# Side-chain swaps in a minibinder against a Brassica TPR domain protein

The target was an At2g35280-like TPR domain-containing protein from Brassica, or possibly one domain of it.

Target sequence: MASPQDDYIVFPDETNQSPETIPPLAVSTQHENAENSSLSYNAVPGAASPSSFKNLDLGYFSDHPLNTLEDHTALMEMCLKENNPEAHYIEGLKEYFHFGNTAKGLFHLRSSADGDYANATYMYGLLMLSRGNLKEGKRYMATLGWRDNKQQVDRCWRRIRRSLRHFDISMKKRYVRNMLLLKPSKRCHVNDLDTRCKRCFRYKQVLKFIDFI

Starting minibinder, 71 residues: KQEKIPLYFGQEIVTAIQKGLNQEEALDYLKEAAKRKEKQLKEKGVFTEEIKQRLIDDQKEAEELAKKYFK

Here is the predicted structure of the unmutated complex.
Amino acid sequence: MASPQDDYIVFPDETNQSPETIPPLAVSTQHENAENSSLSYNAVPGAASPSSFKNLDLGYFSDHPLNTLEDHTALMEMCLKENNPEAHYIEGLKEYFHFGNTAKGLFHLRSSADGDYANATYMYGLLMLSRGNLKEGKRYMATLGWRDNKQQVDRCWRRIRRSLRHFDISMKKRYVRNMLLLKPSKRCHVNDLDTRCKRCFRYKQVLKFIDFI
Amino acid sequence: KQEKIPLYFGQEIVTAIQKGLNQEEALDYLKEAAKRKEKQLKEKGVFTEEIKQRLIDDQKEAEELAKKYFK
């Protein structure tokens, strides 16, 4: 039975939300009990101590955010408490796209972007543009340096796609309207998708997002 | 393999843009998409009066956007 609030009807079965594989390293890195008590990678010579949750690499969970819904909650809570930017990204995605808590989701995504996590800067800017907050979306998108660093923007899009594929994202009418308001003038690079033109860059990002949905 | 049948026409507007359709072509494309969506919903057994009315309303909105933003 379709939800009347959604822009689509989803038929049951093929959506697996169960964790398939949990990296042992992420589970075993609770620093409270890792005072060098065993054969651990914490003994790597010359490396900074991995004791700070602020700097923990959460890349696996960024690629599989829903694996933190019921598992690894203590780890995620610690990383959030220490203001780990990647943890804020993960939490923002879950709150916005899974739980539908827009304000919490946007808060975490902005917090991640403000902690210099480029994927969150892109995601937050993209959502602000799609939601019609043009000023905020332009401001965050500009910090990516998209005129001079095409590769960074392309990496951000590819990375967030790996995150977003796990969510059931609704097509919103406002996303389409705001994309159309961003559509460039008739003379602006209509058939050159690789151009980083200031007139069509934001339009092309929102277009890619809507096409992905 | 999850199937989605979008009730709103956002993807169709994007596709019409990408195909370079003019206004008349975009409106025709949206009408054909509405027929396809209705057929799919009937085949899945979910085409209630509520869903039918939503599809009609969303089609009208998409056509108004096409009239405003396609040449």
């Amino acid at each position: 039975m379709a939800s009347p609030q959604d822009d689509y009807i989803v038929f049951p079965d093929e959506t697996n939300q169960s964790p398939e594989t949990i990296p042992p390293l992420a589970v075993s890195t609770q620093h409270e009990n890792a005072e060098n008590s065993s054969l651990s990678y914490n003994a790597v010579p010359g490396a900074a101590s991995p004791s700070s949750f602020k700097n923990l690499d959460l890349g696996y969970f960024s690629d599989h955010p829903l694996n933190t819904l019921e598992d690894h909650t203590a780890l995620m809570e610690m990383c959030l408490k220490e203001n780990n930017p990647e943890a804020h990204y993960i939490e923002g995605l879950k709150e916005y796209f899974h739980f539908g808590n827009t304000a919490k989701g946007l808060f975490h995504l902005r917090s991640s972007a403000d902690g210099d996590y480029a994927n969150a800067t892109y995601m937050y800017g993209l959502l602000m543009l799609s939601r019609g907050n043009l000023k905020e979306g332009k401001r965050y998108m500009a910090t990516l340096g998209w005129r001079d660093n095409k590769q960074q923007v392309d990496r951000c899009w590819r990375r967030i796609r790996r995150s977003l594929r796990h969510f059931d994202i609704s097509m919103k009418k406002r996303y389409v309207r705001n994309m159309l308001l961003l559509k460039p003038s008739k003379r602006c690079h209509v058939n050159d998708l690789d151009t980083r033109c200031k007139r069509c860059f934001r339009y092309k990002q929102v277009l890619k997002f809507i096409d992905f949905i | 393999k999850q199937e989605k049948i979008p009730l709103y026409f956002g993807q169709e507007i994007v596709t019409a843009i990408q195909k370079g359709l003019n206004q008349e072509e975009a409106l025709d494309y949206l009408k054909e998409a509405a027929k396809r969506k209705e057929k799919q919903l009937k085949e899945k057994g979910v085409f209630t009066e509520e869903i039918k009315q939503r599809l009609i309303d969303d089609q009208k909105e998409a056509e108004e956007l096409a009239k405003k933003y396609f040449k």

The starting site combined the target's N-terminal stretch with a helical surface, where hydrophobic Val176, Met179, Leu180, Leu207 and Ile210 lay among charged Lys173, Arg177 and Asp211. All structures and effects described here were computationally predicted, not measured. Each candidate was built from and compared with the reference, the best design up to that point. Swaps always refer to the binder.

## 1. p.Lys1Thr + p.Glu3Val

This candidate was a far poorer predicted binder. In the binder's N-terminal loop, Lys1 had grazed target Asp13, and Glu3 had shared a backbone hydrogen bond with target Phe11. The candidate could not be placed reliably, leaving the cause unclear.

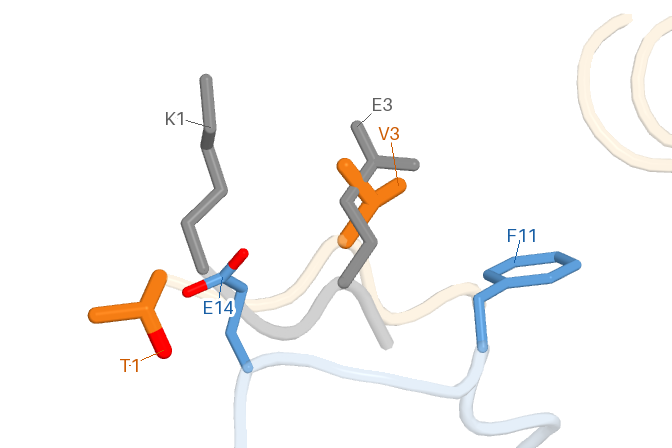
The p.Lys1Thr + p.Glu3Val swaps near target Phe11 and Glu14, with old side chains gray, new ones orange and target residues blue. Dashes in these pictures mark polar contacts in a single prediction; some don't hold up in repeat predictions, and the text doesn't count them.

## 2. p.Tyr8His + p.Val46Pro

The pair was predicted to bind far more weakly. Among the binder's loop residues, Tyr8 had rested against target Asp7, Lys173 and Val176, and Val46 against target Phe11. No dependable pose emerged. Histidine's smaller ring or proline's backbone constraint may have been responsible.

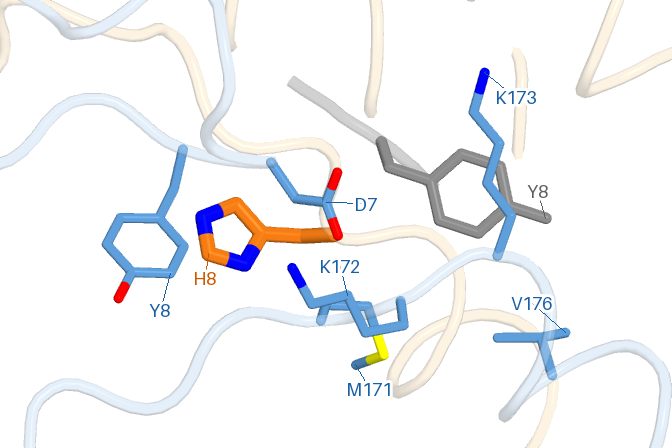
The p.Tyr8His swap with target Asp7, Tyr8, Lys173 and Val176.

## 3. p.Pro6Asn + p.Leu7Phe

This was a far better predicted binder and became the reference. Binder Pro6 and Leu7 had contacted target Tyr8 and Asp7, respectively. In a shifted pose, the loop gave up contacts with that N-terminal stretch, and its Asn6 brushed target Ser170 and Met171. Binder Phe7 formed a backbone hydrogen bond with target Met171 and nestled against Met171, Lys173 and Val176. An aromatic ring plausibly suited these nonpolar surfaces, including lysine's carbon chain, although the swaps were not separated.

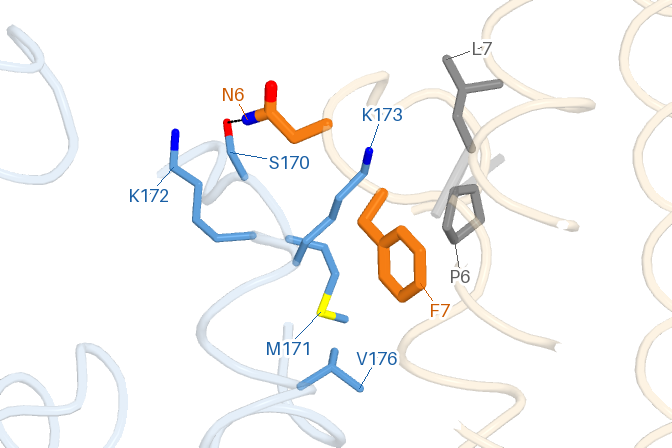
The p.Pro6Asn + p.Leu7Phe swaps beside target Ser170, Met171, Lys173 and Val176.

## 4. p.Ile13Thr + p.Glu61Gln

These swaps gave a far poorer predicted binder. Ile13, in binder helix 1, had covered target Val176 and Leu180, while Glu61, in helix 3, had formed a salt bridge with target Arg177. Small, polar threonine may have suited that hydrophobic patch badly, but there was no reliable pose to check.

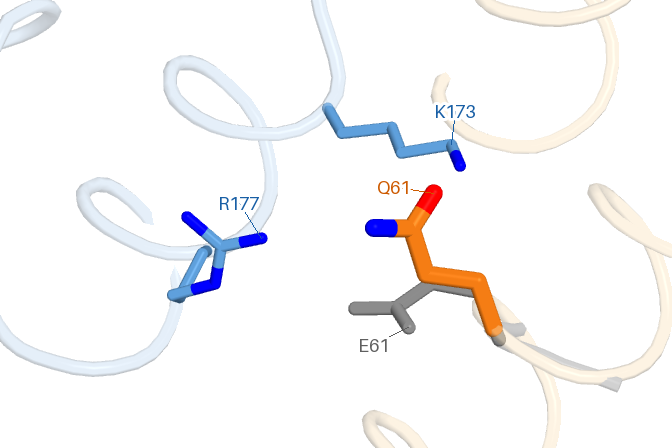
The p.Glu61Gln swap near target Lys173 and Arg177.

## 5. p.Leu41Phe

The candidate was predicted to bind more tightly, and the swap was carried forward. Neither side chain at this helix 2 position kept contact with the target, although binder Gln18 gained a hydrogen bond to target Asp211. The effect was presumably indirect, perhaps through packing within the binder.

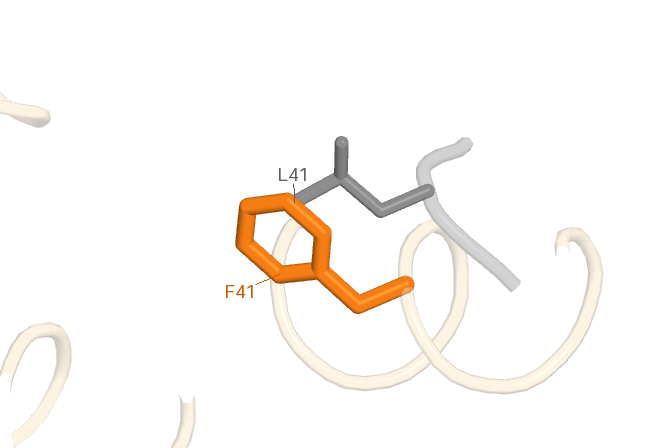
The p.Leu41Phe swap, with no target residue close enough to draw.

## 6. p.Glu3Asp + p.Leu65Ala

This combination was predicted to bind far more weakly. Binder Glu3 had hydrogen-bonded through its backbone to target Lys172, and Leu65, in helix 3, had leaned on target Arg177 and Leu180. Alanine probably could not supply that packing, but the pose was uncertain and either swap could have mattered.

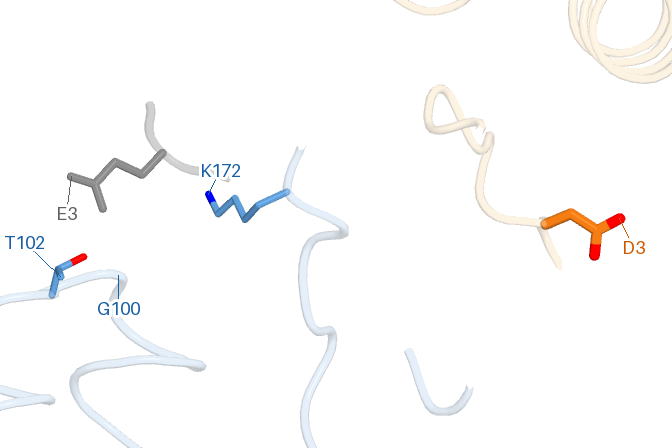
The p.Glu3Asp swap with target Gly100, Thr102 and Lys172.

## 7. p.Asn6Asp + p.Phe7Leu

A far poorer predicted binder resulted. Both loop residues had hydrogen-bonded to the backbone of target Met171, and neither replacement held a steady contact. The pose shifted, with binder Tyr8 now against target Lys173 and Val176. Losing the phenyl ring may have unmoored the loop, though the new charge could also have contributed.

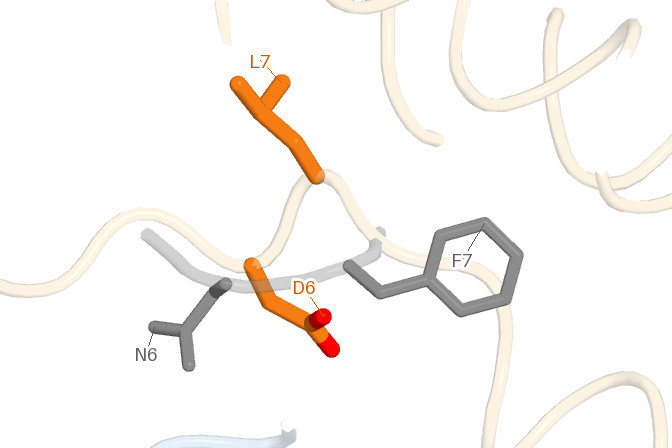
The p.Asn6Asp + p.Phe7Leu swaps, with no target residue within drawing range.

## 8. p.Gly10Ala + p.Glu61Ser

The candidate was predicted to bind far more weakly. Gly10, in binder helix 1, had sat just within reach of target Met171 and Val176. Its replacement met target Phe53 and Leu56 in a different pose, and binder position 61 lost its salt bridge. Possibly the earlier arrangement had no room for alanine's methyl group.

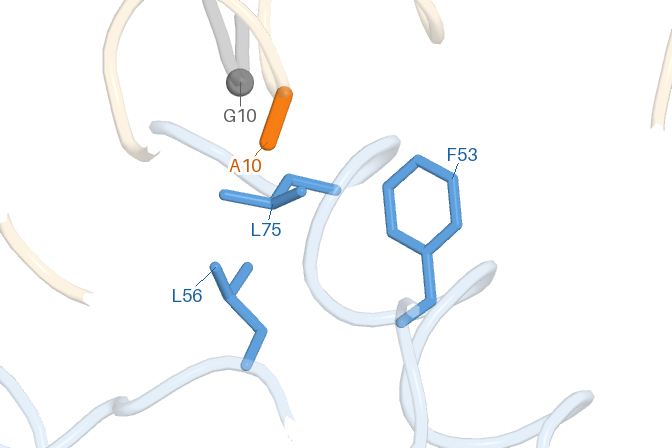
The p.Gly10Ala swap with target Phe53, Leu56 and Leu75.

## 9. p.Ile17Val

Predicted binding was essentially unchanged, and the reference stayed. Ile17, in binder helix 1, had skimmed target Met179, Leu180, Lys183 and Tyr203, whereas valine settled against Lys183. Isoleucine's extra carbon apparently contributed little.

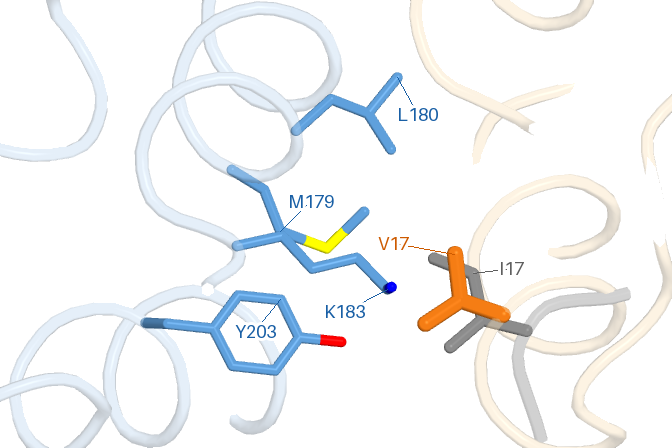
The p.Ile17Val swap beside target Met179, Leu180, Lys183 and Tyr203.

## 10. p.Glu3Gln + p.Ile17Trp

This was a poorer predicted binder. Tryptophan pressed against the residues that isoleucine had only skimmed and hydrogen-bonded to target Tyr203. However, the pose shifted: binder Val14 and Gln18 lost their contacts with target Asp211, and position 3 lost its bond to target Lys172. The bulky ring may have gained local contact at the expense of overall fit.

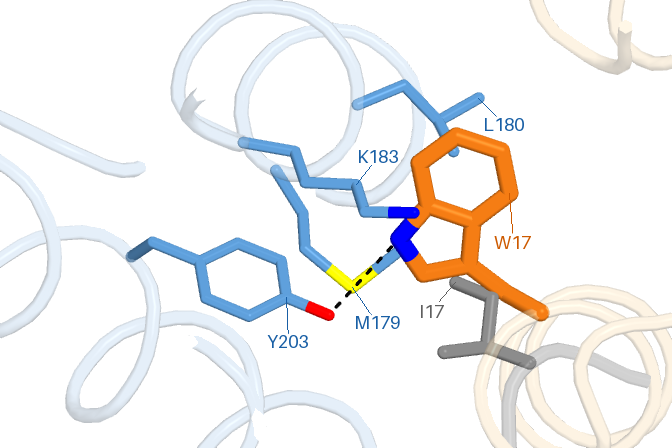
The p.Ile17Trp swap among target Met179, Leu180, Lys183 and Tyr203.

## 11. p.Gly10Ala + p.Lys71Arg

The pair made a far poorer predicted binder. The pose again changed, putting binder Ala10 against target Leu56, and the binder's last residue lost a glancing contact with target Ser185. Two similar results with different partner swaps pointed toward a need for glycine at position 10, without proving it.

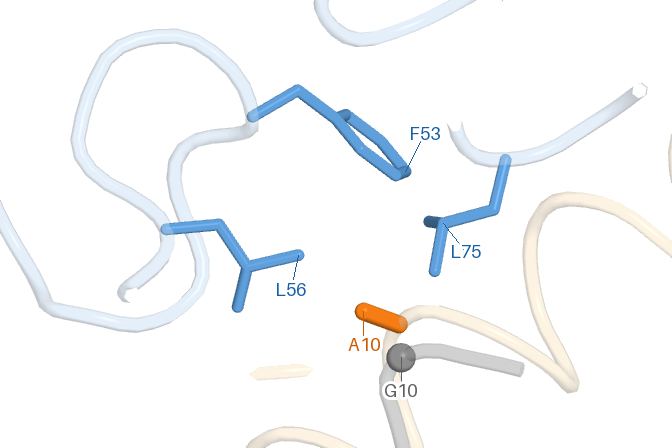
The p.Gly10Ala swap near target Phe53, Leu56 and Leu75.

## 12. p.Ile5Glu + p.Glu61Phe

This candidate was predicted to bind more tightly and became the reference. Binder position 61 traded its salt bridge with target Arg177 for packing against target Lys173. In the binder's loop, Glu5 touched the target only lightly, as isoleucine had. Its charge may have complemented nearby target Lys172, but neither swap could be credited alone.

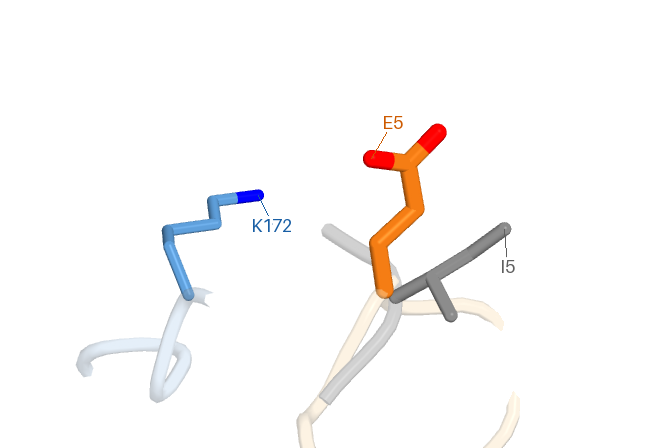
The p.Ile5Glu swap beside target Lys172.

## 13. p.Asn6Phe

The result was a comparable predicted binder and was not kept. Packing against target Ser170 and Met171 replaced asparagine's hydrogen bond to the Met171 backbone, and binder Phe7 gained contact with target Lys172. That hydrogen bond seemed replaceable.

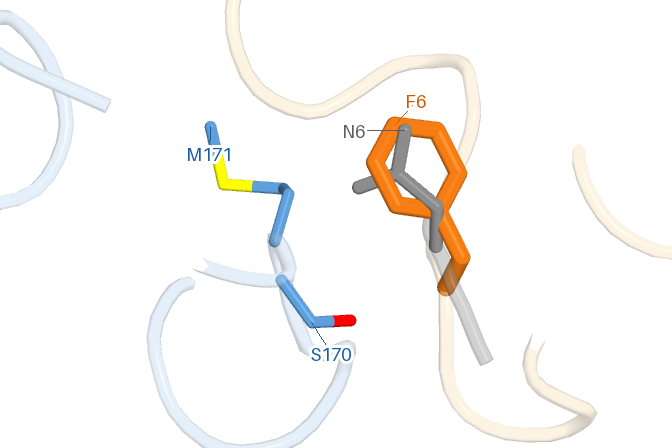
The p.Asn6Phe swap with target Ser170 and Met171.

## 14. p.Asn6Tyr + p.Phe61Asp

This pair was predicted to bind about as tightly as the reference, which remained. Binder Tyr6 lay against target Ser170 and Met171. Binder Asp61 formed a salt bridge with target Lys173 while binder Asp58 lost its own, so one acid may simply have stood in for the other.

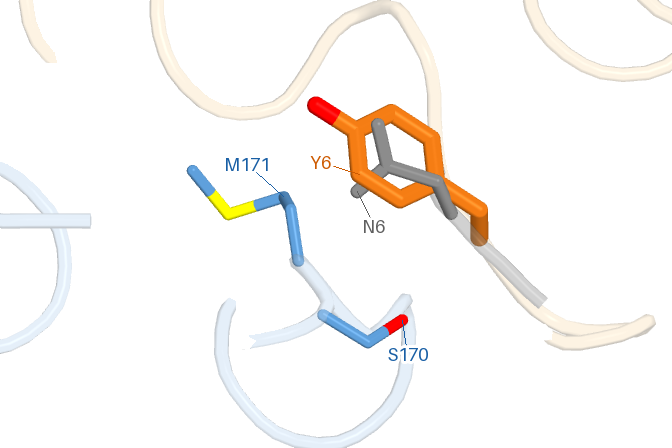
The p.Asn6Tyr swap beside target Ser170 and Met171.

## 15. p.Phe7Trp + p.Leu65Ile

The candidate was a far poorer predicted binder. Binder Trp7 kept phenylalanine's contacts, but Ile65 retained only target Leu180, losing Val176 and Arg177. Binder Ile13 also lost contact with target Leu180. Isoleucine branches closer to the backbone than leucine and may have disturbed this cluster, although a cost from tryptophan could not be excluded.

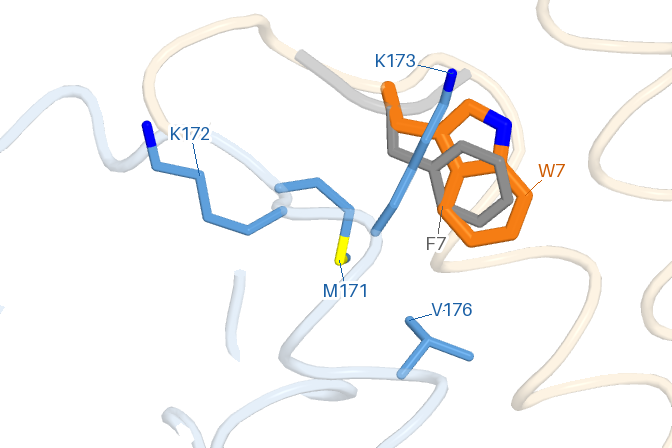
The p.Phe7Trp swap with target Met171, Lys172, Lys173 and Val176.

## 16. p.Glu5Pro + p.Asn6Pro

Predicted binding stayed about level, and neither proline was retained. Binder position 5 lost its light contacts and position 6 its hydrogen bond, while Phe7 gained contact with target Lys172. Tolerance of the original Pro6 suggested that Phe7 had driven the gain in candidate 3.

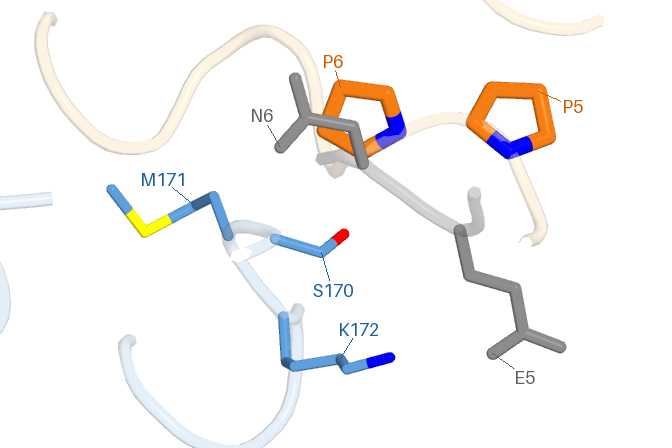
The p.Glu5Pro + p.Asn6Pro swaps near target Ser170, Met171 and Lys172.

## 17. p.Gln18Leu + p.Arg54Gln

This was a similar predicted binder, so the reference stood. In binder helix 1, Leu18 reached target Asp192 and Leu193, whereas glutamine had grazed target Asp211. Position 54, in helix 3, had no lasting target contact either way. The added packing brought no evident benefit.

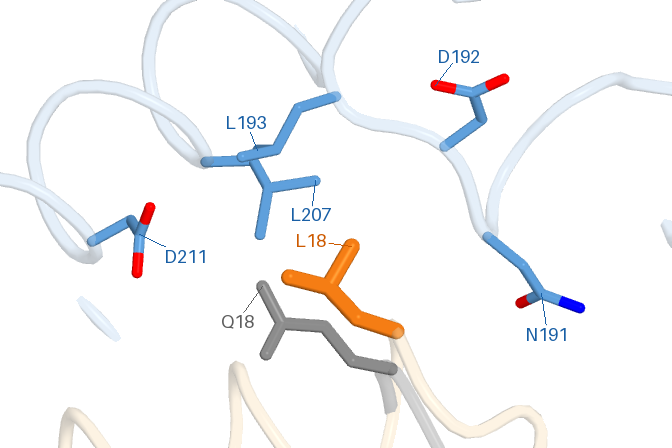
The p.Gln18Leu swap with target Asp192, Leu193 and Asp211.

## What the target wanted from a binder

The best design was candidate 12, a far better predicted binder than the start, with a confidently modelled interface. It carried p.Ile5Glu + p.Pro6Asn + p.Leu7Phe + p.Leu41Phe + p.Glu61Phe.

Final sequence: KQEKENFYFGQEIVTAIQKGLNQEEALDYLKEAAKRKEKQFKEKGVFTEEIKQRLIDDQKFAEELAKKYFK

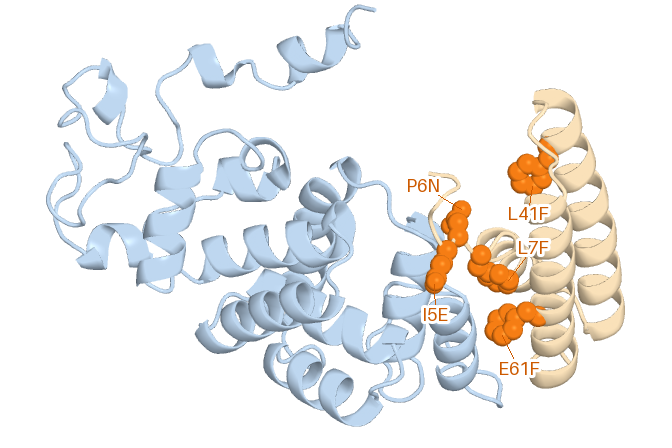
The final complex, with the target pale blue, the binder pale orange and side chains that differ from the start as orange spheres.

The predictions favored phenylalanine at binder position 7, with its backbone bonded to target Met171 and its ring against Met171, Lys173 and Val176. They also favored hydrophobic coverage of the helical surface: binder Ile13, Leu65 and Tyr69 around target Leu180, and binder Val14 against target Leu207 and Ile210. Polar links joined binder Gln11 to target Asp211 and binder Asp58 to target Lys173. Binder Phe41 helped from outside the interface.

Binder positions 5 and 6 accepted varied side chains, 17 accepted isoleucine or valine, and 61 could meet target Lys173 with a ring or an acid. The predictions argued against enlarging binder Gly10, making Ile13 polar, replacing Glu3, Phe7 or Leu65, and placing tryptophan at 17, though each of these cautions came from paired swaps and remained an inference.